# A minibinder against a Nitrosopumilales BFN domain-containing protein

Target sequence: MKIDDVDPDYETVKIDQIGIIDSHTGAVVFKDESVEFTMSGFSSEVANIIYNFLEEKRDDPPTIYRLIEQICEENELFLVKVKIYESGDIFRANLYFTGKKDLVFRNFRASDAIALATYYSIPILVRKSMLKEIQKK

Starting minibinder: DEEDDEADLESILRLLKILSRIINFPDMDPAQNSRFLIRILRFILRKAKNSAEAREEIRELLELVRSGGFGEFKPFLERFIERRERR

Modelled complex:
């Protein structure tokens, strides 16, 4: 399977809301048309990082996300998408790089992958089985 | 020396070919595509620090992306790659 193939088990989503539900805990809502996926329980620090990247506030002073980018660029590798899935009771993510070659890094913490994807401004995909119809009306 | 300059230009050309492939990836919306392109072109610009000609041409590519001229960007990129391969 080529990295640029459409995966029928996944759907591209956008961050609709990102915030803090208490002093330690963040939450994010993803949407695509009439479906949504909500994830909570990750650190408020990561939630703030995601918010800042969405507001296009770049790392100044630089953080670990800038370091990851620099290392990858020097090796001509570019993150192009992340896929979020559930494994047991935990949300995990796979990171997809292309460039000099195609690489997949598996089983990362979903919140970190979301932060990295937002830093790179690249697609976030969620397994279709995790999406729920938006109940409205 | 000039051999180092040719190696730098070959690296730049390779990176631009990678970029040309990536701009057709599914799942990216136009805003994501633009931000991704700008990020990579800025990296390529840093690689081109030893060639004023290459830097100028890469700045033109950056301006096309920033101005929303994506339809003009792809033909311009393809002409740039072709010129460098035929030298």
């Amino acid at each position: 399977m080529k990295i640029d193939d459409v995966d029928p088990d996944y759907e591209t989503v956008k961050i609709d809301q990102i915030g803090i539900i208490d002093s330690h805990t963040g939450a994010v809502v993803f949407k695509d048309e009439s479906v949504e996926f909500t994830m909570s329980g990750f650190s408020s620090e990561v939630a703030n990082i995601i918010y800042n990247f969405l507001e296009e506030k770049r790392d100044d002073p630089p953080t670990i996300y800038r370091l990851i980018e620099q290392i990858c660029e020097e090796n001509e590798l570019f993150l192009v998408k992340v896929k979020i899935y559930e494994s047991g009771d935990i949300f995990r993510a796979n990171l997809y790089f292309t460039g000099k070659k195609d690489l997949v890094f598996r089983n990362f913490r979903a919140s970190d992958a979301i932060a990295l994807a937002t830093y790179y401004s690249i697609p976030i995909l969620v397994r279709k089985s995790m999406l729920k119809e938006i109940q409205k009306k | 020396d000039e051999e180092d300059d040719e190696a730098d230009l070959e690296s730049i050309l390779r990176l631009l070919k990678i970029l040309s492939r990536i701009i057709n990836f599914p799942d990216m919306d136009p805003a994501q595509n633009s931000r991704f392109l700008i990020r990579i072109l800025r990296f390529i610009l840093r690689k081109a620090k030893n060639s004023a000609e290459a830097r100028e041409e890469i700045r033109e590519l950056l301006e096309l992306v920033r101005s929303g001229g994506f339809g003009e960007f792809k033909p311009f990129l393809e002409r740039f790659i072709e010129r460098r391969e035929r030298r």

The site combines strand residues F78, V80 and T98, an acidic helix bearing E69 and E73, and the S121–P123 loop. The binder presents its first two helices and the loop between them. All structures and binding outcomes here are computational predictions, not measurements.

Each mutant is compared with the template, the best design so far. Substituted positions belong to the binder, and the partners they touch belong to the target.

## The connecting loop and its flanking helices

The first mutant is P26R/D27H/Q32F/I40W. P26 rests on D4 and V6, D27 on P123 and L125, Q32 on S121 and P123, and I40 on F78. Computed binding goes down. W40 keeps F78 and F32 keeps S121, but R26 moves to S121 and P123 while H27 disengages, so the loop may lose its seating.

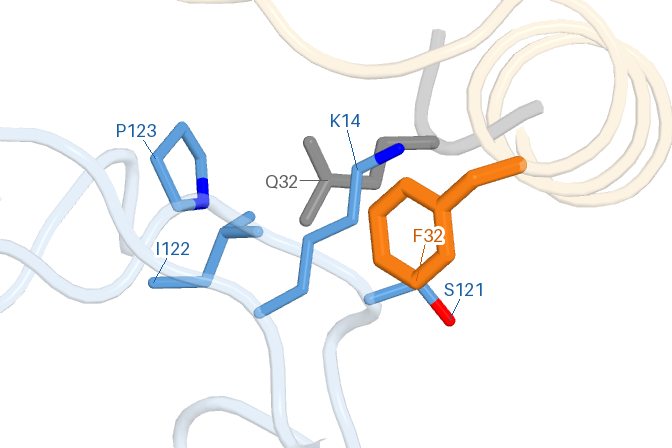
Q32F near target K14, S121, I122 and P123, with the old side chain gray, the new one orange and target residues blue. Throughout, dashed lines are the polar contacts of just the one model drawn; the text goes by what most predictions agree on, which may be fewer bonds.

R14Q/M28E alters a salt bridge to E76 and a contact with P123. The modelled interaction gets much weaker, and no reliable pose emerges. Removing a positive charge and adding a negative one plausibly suits this acidic site poorly.

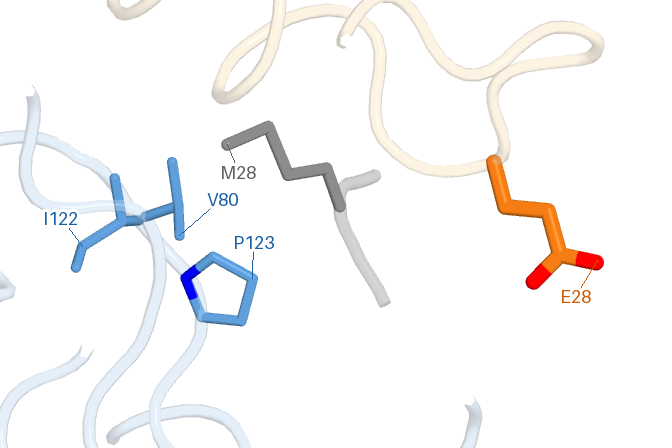
M28E, overlaid on the template's pose, with target V80, I122 and P123.

In L15F/F43N, the leucine lies against E76 and F78, and the phenylalanine against E73. The mutant is inferior by the score. F15 keeps both partners and N43 hydrogen-bonds to E73, so the cost may be awkward bulk at 15 or lost surface at 43.

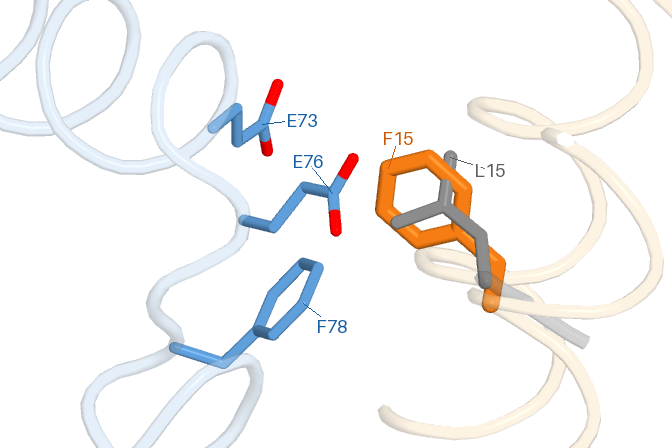
L15F beside target E73, E76 and F78.

M28Y/S34R replaces the methionine on P123 and a serine with no lasting contact. Computed binding goes up sharply, and this becomes the template. Y28 only grazes P123 and R34 finds no partner, but binder N33 now touches target I122 and hydrogen-bonds to the S121 backbone. Any benefit seems indirect, and neither substitution can be credited alone.

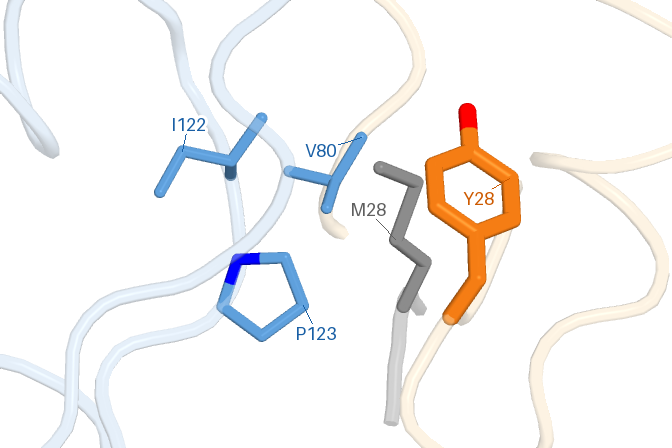
M28Y with target V80, I122 and P123.

## The strand face and its polar rim

Next comes I18L/P26D/R39M/F43L. I18 covers F78 and G99, P26 meets D4 and V6, R39 engages E69 and Y119, and F43 spans E73 and F78. The modelled interaction weakens greatly. L18, M39 and L43 all reach F78, but the E69 salt bridge is gone and D26 keeps only V6. Extra hydrophobic contact apparently cannot offset a more negative binder facing an acidic surface.

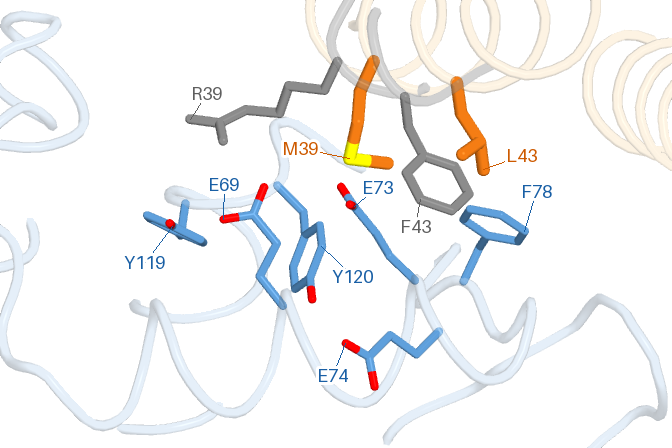
R39M and F43L among target E69, E73, E74, F78, Y119 and Y120.

R21W/I40L changes an arginine bonded to T98 and D102, and the isoleucine on F78. By the score it is far inferior. The binder adopts a different pose, with W21 against K81, P123 and L125, while L40 still touches F78. Losing the arginine's polar anchoring is a likely cause.

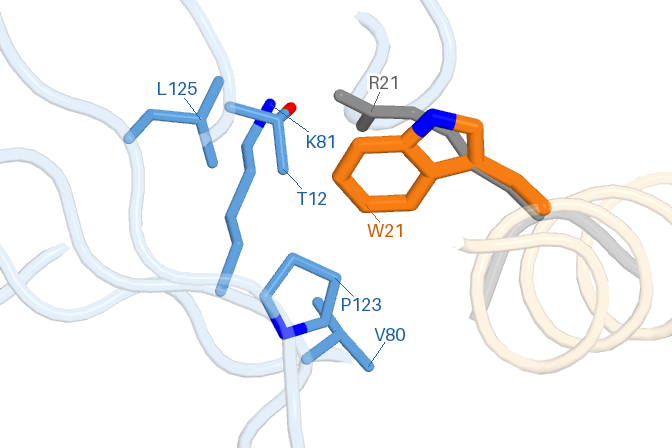
R21W near target T12, V80, K81, P123 and L125, with the old binder overlaid on the new pose.

In S11K/D27E/R35S/R66K, S11 brushes E76, D27 pairs with K81, R35 pairs with E56, and binder R66 has no steady partner. Computed binding rises, and all four substitutions enter the template. E27 keeps the K81 salt bridge and also lies along P123 and L125, S35 hydrogen-bonds to E56, and the lysines contribute little contact. Glutamate's extra reach may help, though it is not tested alone.

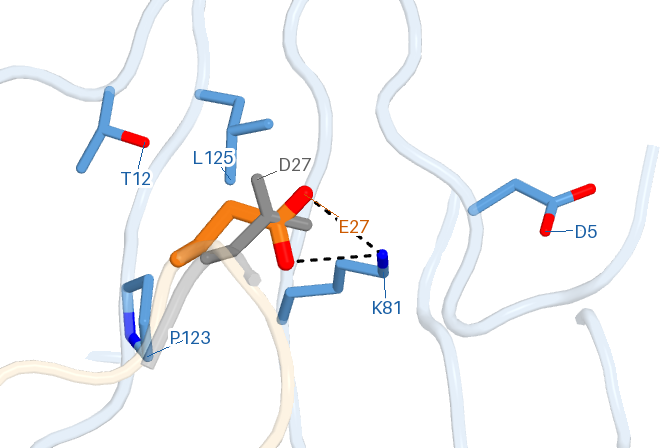
D27E with target D5, T12, K81, P123 and L125.

L15Q/I18A/F43Y/K47R involves three residues around F78 and a lysine paired with E74. The modelled interaction becomes much weaker. Q15 and A18 keep F78 but lose E76 and G99 respectively, Y43 keeps only E73, and R47 disengages. Thinner hydrophobic cover from the first helix is a reasonable explanation.

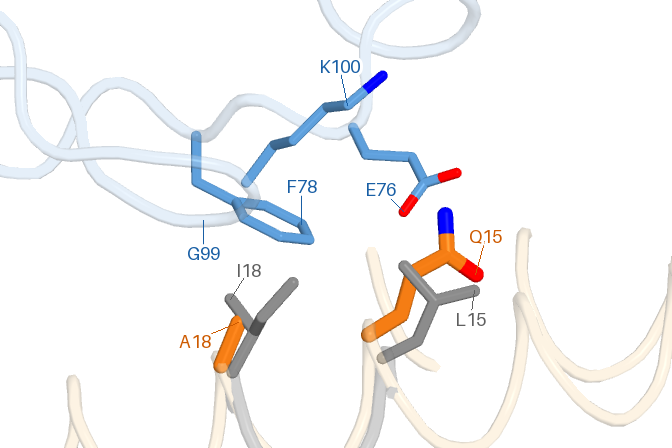
I18A and L15Q against target E76, F78, G99 and K100.

## Across the acidic helix and the strands

R39H/F43Y changes the phenylalanine on E73 and F78, and an arginine that bonds to D59, E69 and Y119 but sits near the positive R58 and R66 of the target. Computed binding is essentially unchanged, so the template stays. H39 hydrogen-bonds to R58, and Y43 to the E73 backbone. Relief from repulsion may balance the lost salt bridges.

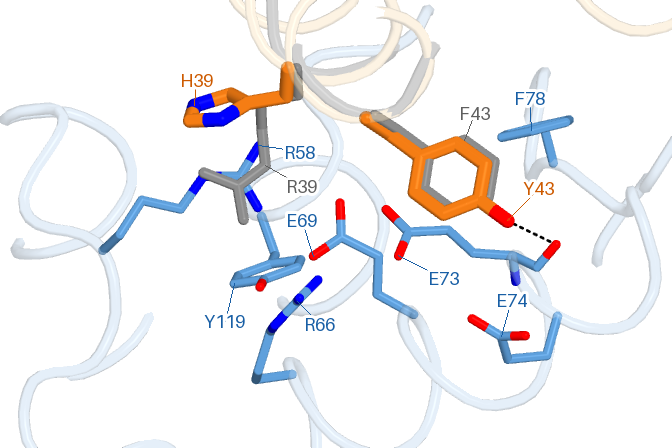
R39H and F43Y with target R58, R66, E69, E73, E74, F78 and Y119.

F25M/R39H combines that histidine with a change to the ring lying on I3, D4, V80 and T98. The score holds about level. H39 again finds R58, and M25 retains everything but D4, suggesting that a long hydrophobic side chain can stand in for the ring.

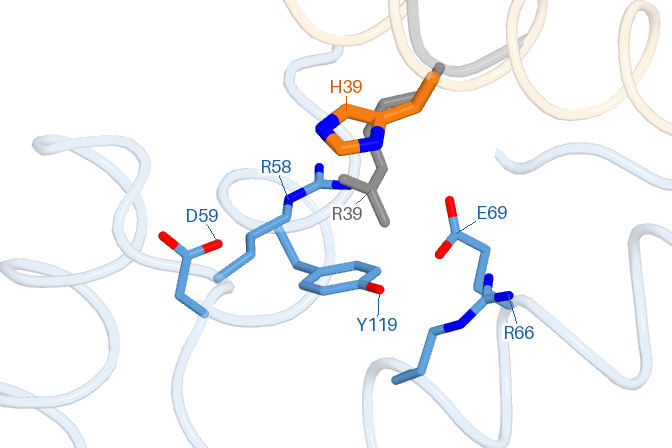
R39H among target R58, D59, R66, E69 and Y119.

In L15F/R21G/P26K/K47Q, L15 touches E76 and F78, R21 bonds to D4, T98 and D102, P26 meets D4 and V6, and K47 pairs with E74. Computed binding drops steeply. F15 retains its partners and K26 keeps V6, but G21 and Q47 contact nothing steadily, and binder F25 slips off I3 and T98. Suspicion again falls on losing R21, perhaps compounded by a looser loop.

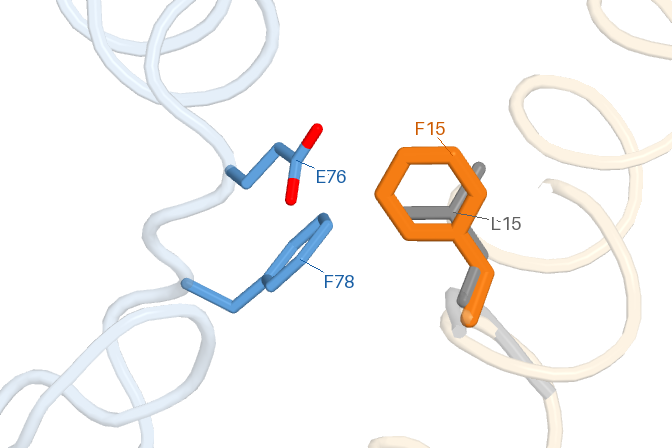
L15F next to target E76 and F78.

R14L/F25Q/N33I/F36I alters the E76 salt bridge, the ring on V80 and T98, and two residues against S121 and I122. This mutant is far inferior by the score. The pose shifts: L14 lies on E76 and G99, Q25 only hydrogen-bonds to the D4 backbone, I33 detaches and I36 keeps just I122. Polar glutamine probably serves the V80 patch badly, and the lost salt bridge may add to the cost.

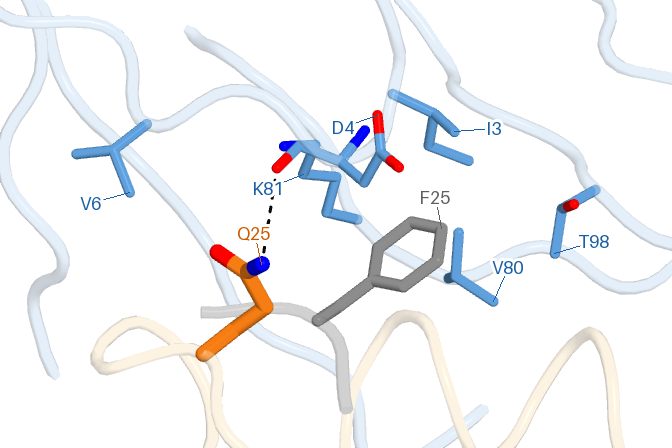
F25Q with target I3, D4, V6, V80, K81 and T98.

With I22V/F25V/E27K/R46E, two residues covering V80 and T98 shrink, and the partners of K81 and E73 reverse charge. The modelled interaction is much weaker, and the binder cannot be placed with confidence. In the template's pose both reversals would set like charges together, plausibly compounding the reduced packing.

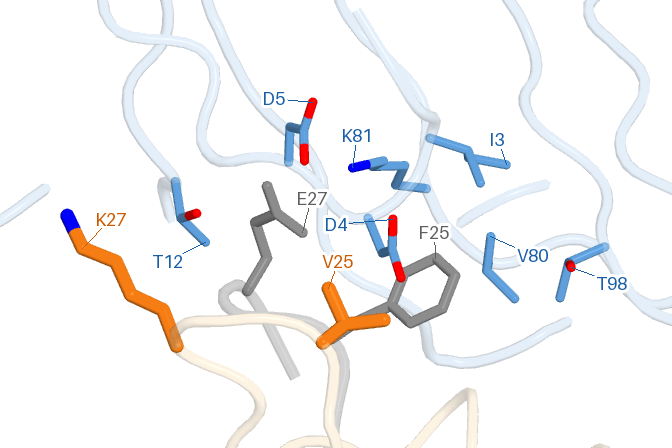
E27K and F25V, overlaid on the template's pose, with target I3, D4, D5, T12, V80, K81 and T98.

R14V/I22A/I40Q/F43Y changes the residues on E76, on V80 and T98, on F78, and on E73 and F78, respectively. Computed binding declines. Q40 still reaches F78 and Y43 bonds to the E73 backbone, but V14 merely grazes K100 and A22 hardly reaches its partners. The loosened first helix may be responsible.

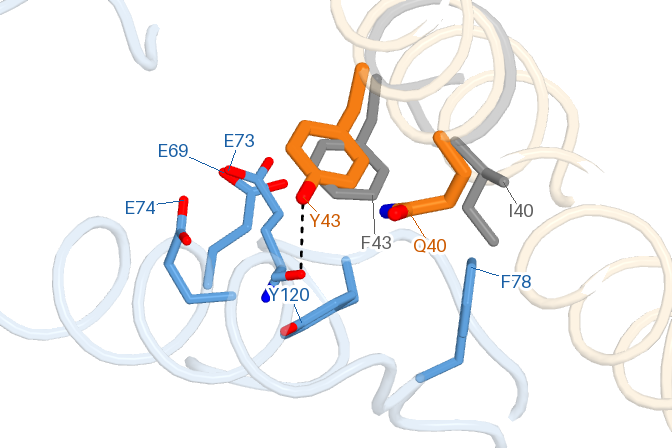
F43Y and I40Q near target E69, E73, E74, F78 and Y120.

## The second helix

I40S/F43Y changes two of the residues against F78. The modelled interaction stays about as strong. S40 scarcely reaches F78, Y43 bonds to the E73 backbone, and binder I22 now touches F78, perhaps compensating. This tolerance supports attributing the previous loss to positions 14 and 22.

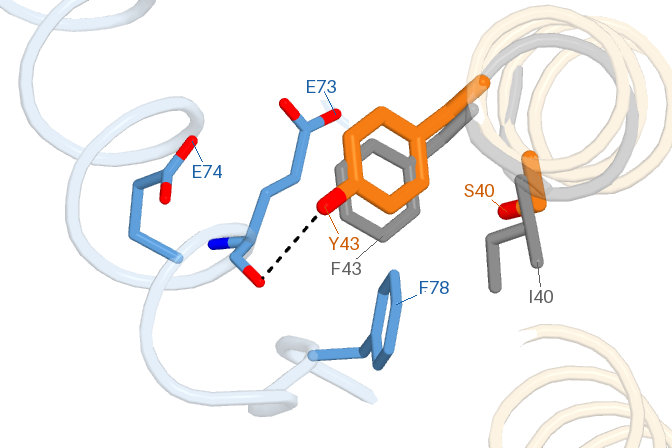
F43Y and I40S beside target E73, E74 and F78.

In F25M/R39K/R46K/K47Y, F25 covers the V80 patch, while the basic residues pair with D59 and E69, with E73, and with E74. By the score, little changes. M25 holds V80 and T98, K39 keeps E69, and K46 takes over E74, which Y47 only skims. The pairing along this helix appears adaptable.

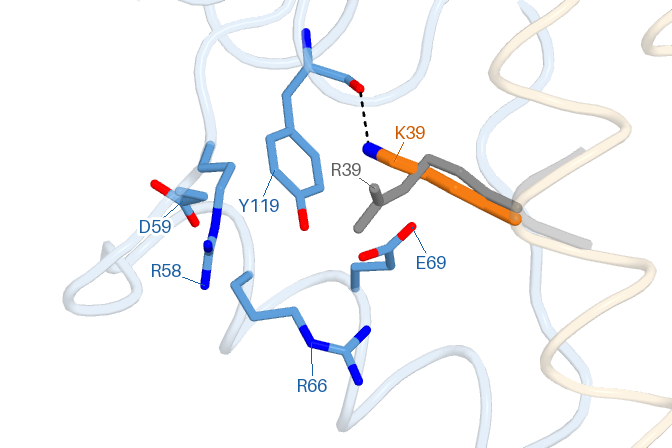
R39K with target R58, D59, R66, E69 and Y119.

S35K/V65L replaces the serine hydrogen-bonded to E56 and a valine with no steady target contact. Computed binding barely moves. K35 forms a salt bridge with E56, and L65 remains uninvolved. Binder Y28 gains V80 and P123 as binder N33 loses I122 and its S121 hydrogen bond, possibly an even trade.

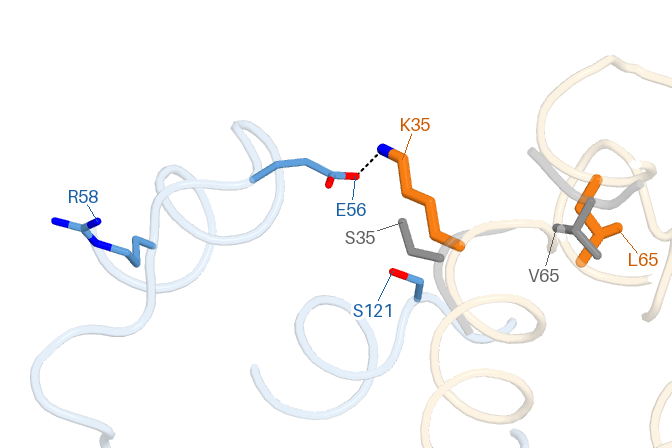
S35K and V65L, with target E56, R58 and S121.

F36A/K47E removes a ring touching F78, Y120, S121 and I122, and reverses the charge paired with E74. The result is comparable by the score. A36 keeps only S121, E47 has no steady partner, and binder I22 gains F78. The contacts do not explain why losing so much surface costs so little.

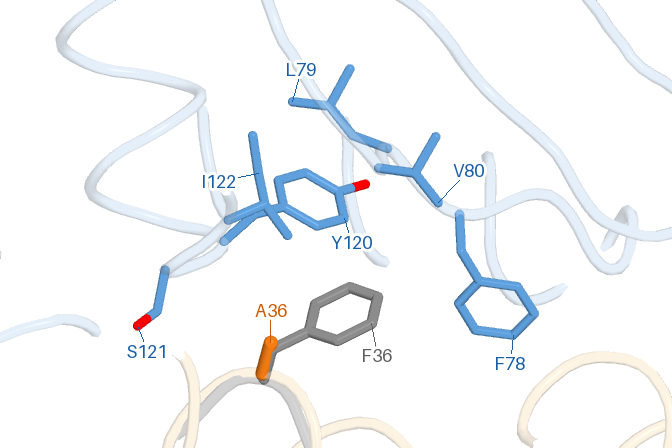
F36A among target F78, L79, V80, Y120, S121 and I122.

## The whole interface

The best design carries S11K/D27E/M28Y/S34R/R35S/R66K. Its interface is confidently predicted, and its computed binding is far above that of the start.

Final sequence: DEEDDEADLEKILRLLKILSRIINFPEYDPAQNRSFLIRILRFILRKAKNSAEAREEIRELLELVKSGGFGEFKPFLERFIERRERR

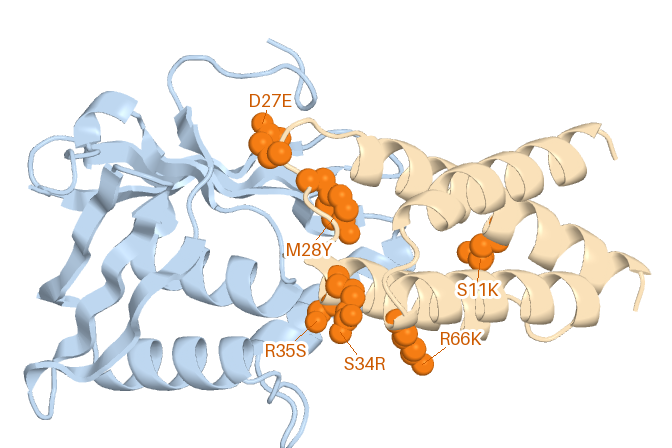
The final complex, with the target pale blue, the binder pale orange and side chains that differ from the start as orange spheres.

The predictions favor a binder whose first helix and loop cover the target's F78, V80 and T98 with hydrophobic side chains: L15, I18, I22, and phenylalanine or methionine at 25. Around these, they favor R14 facing E76, R21 reaching D4 and D102, P26 on D4 and V6, and glutamate at 27 beside K81, with the binder's Y28/R34 pair retained. Because substitutions came in groups, these individual roles remain inferences.

The second helix is more forgiving. It accepts serine or lysine at 35, arginine, lysine or histidine at 39, and phenylalanine or tyrosine at 43, along with small residues at 36 or 40 and varied ones at 47. The changes to avoid, by these predictions, are shrinking the hydrophobic residues of the first helix or making them polar, putting a small or polar residue at 25, removing R14 or R21, and reversing the charges that face target K81 and E73.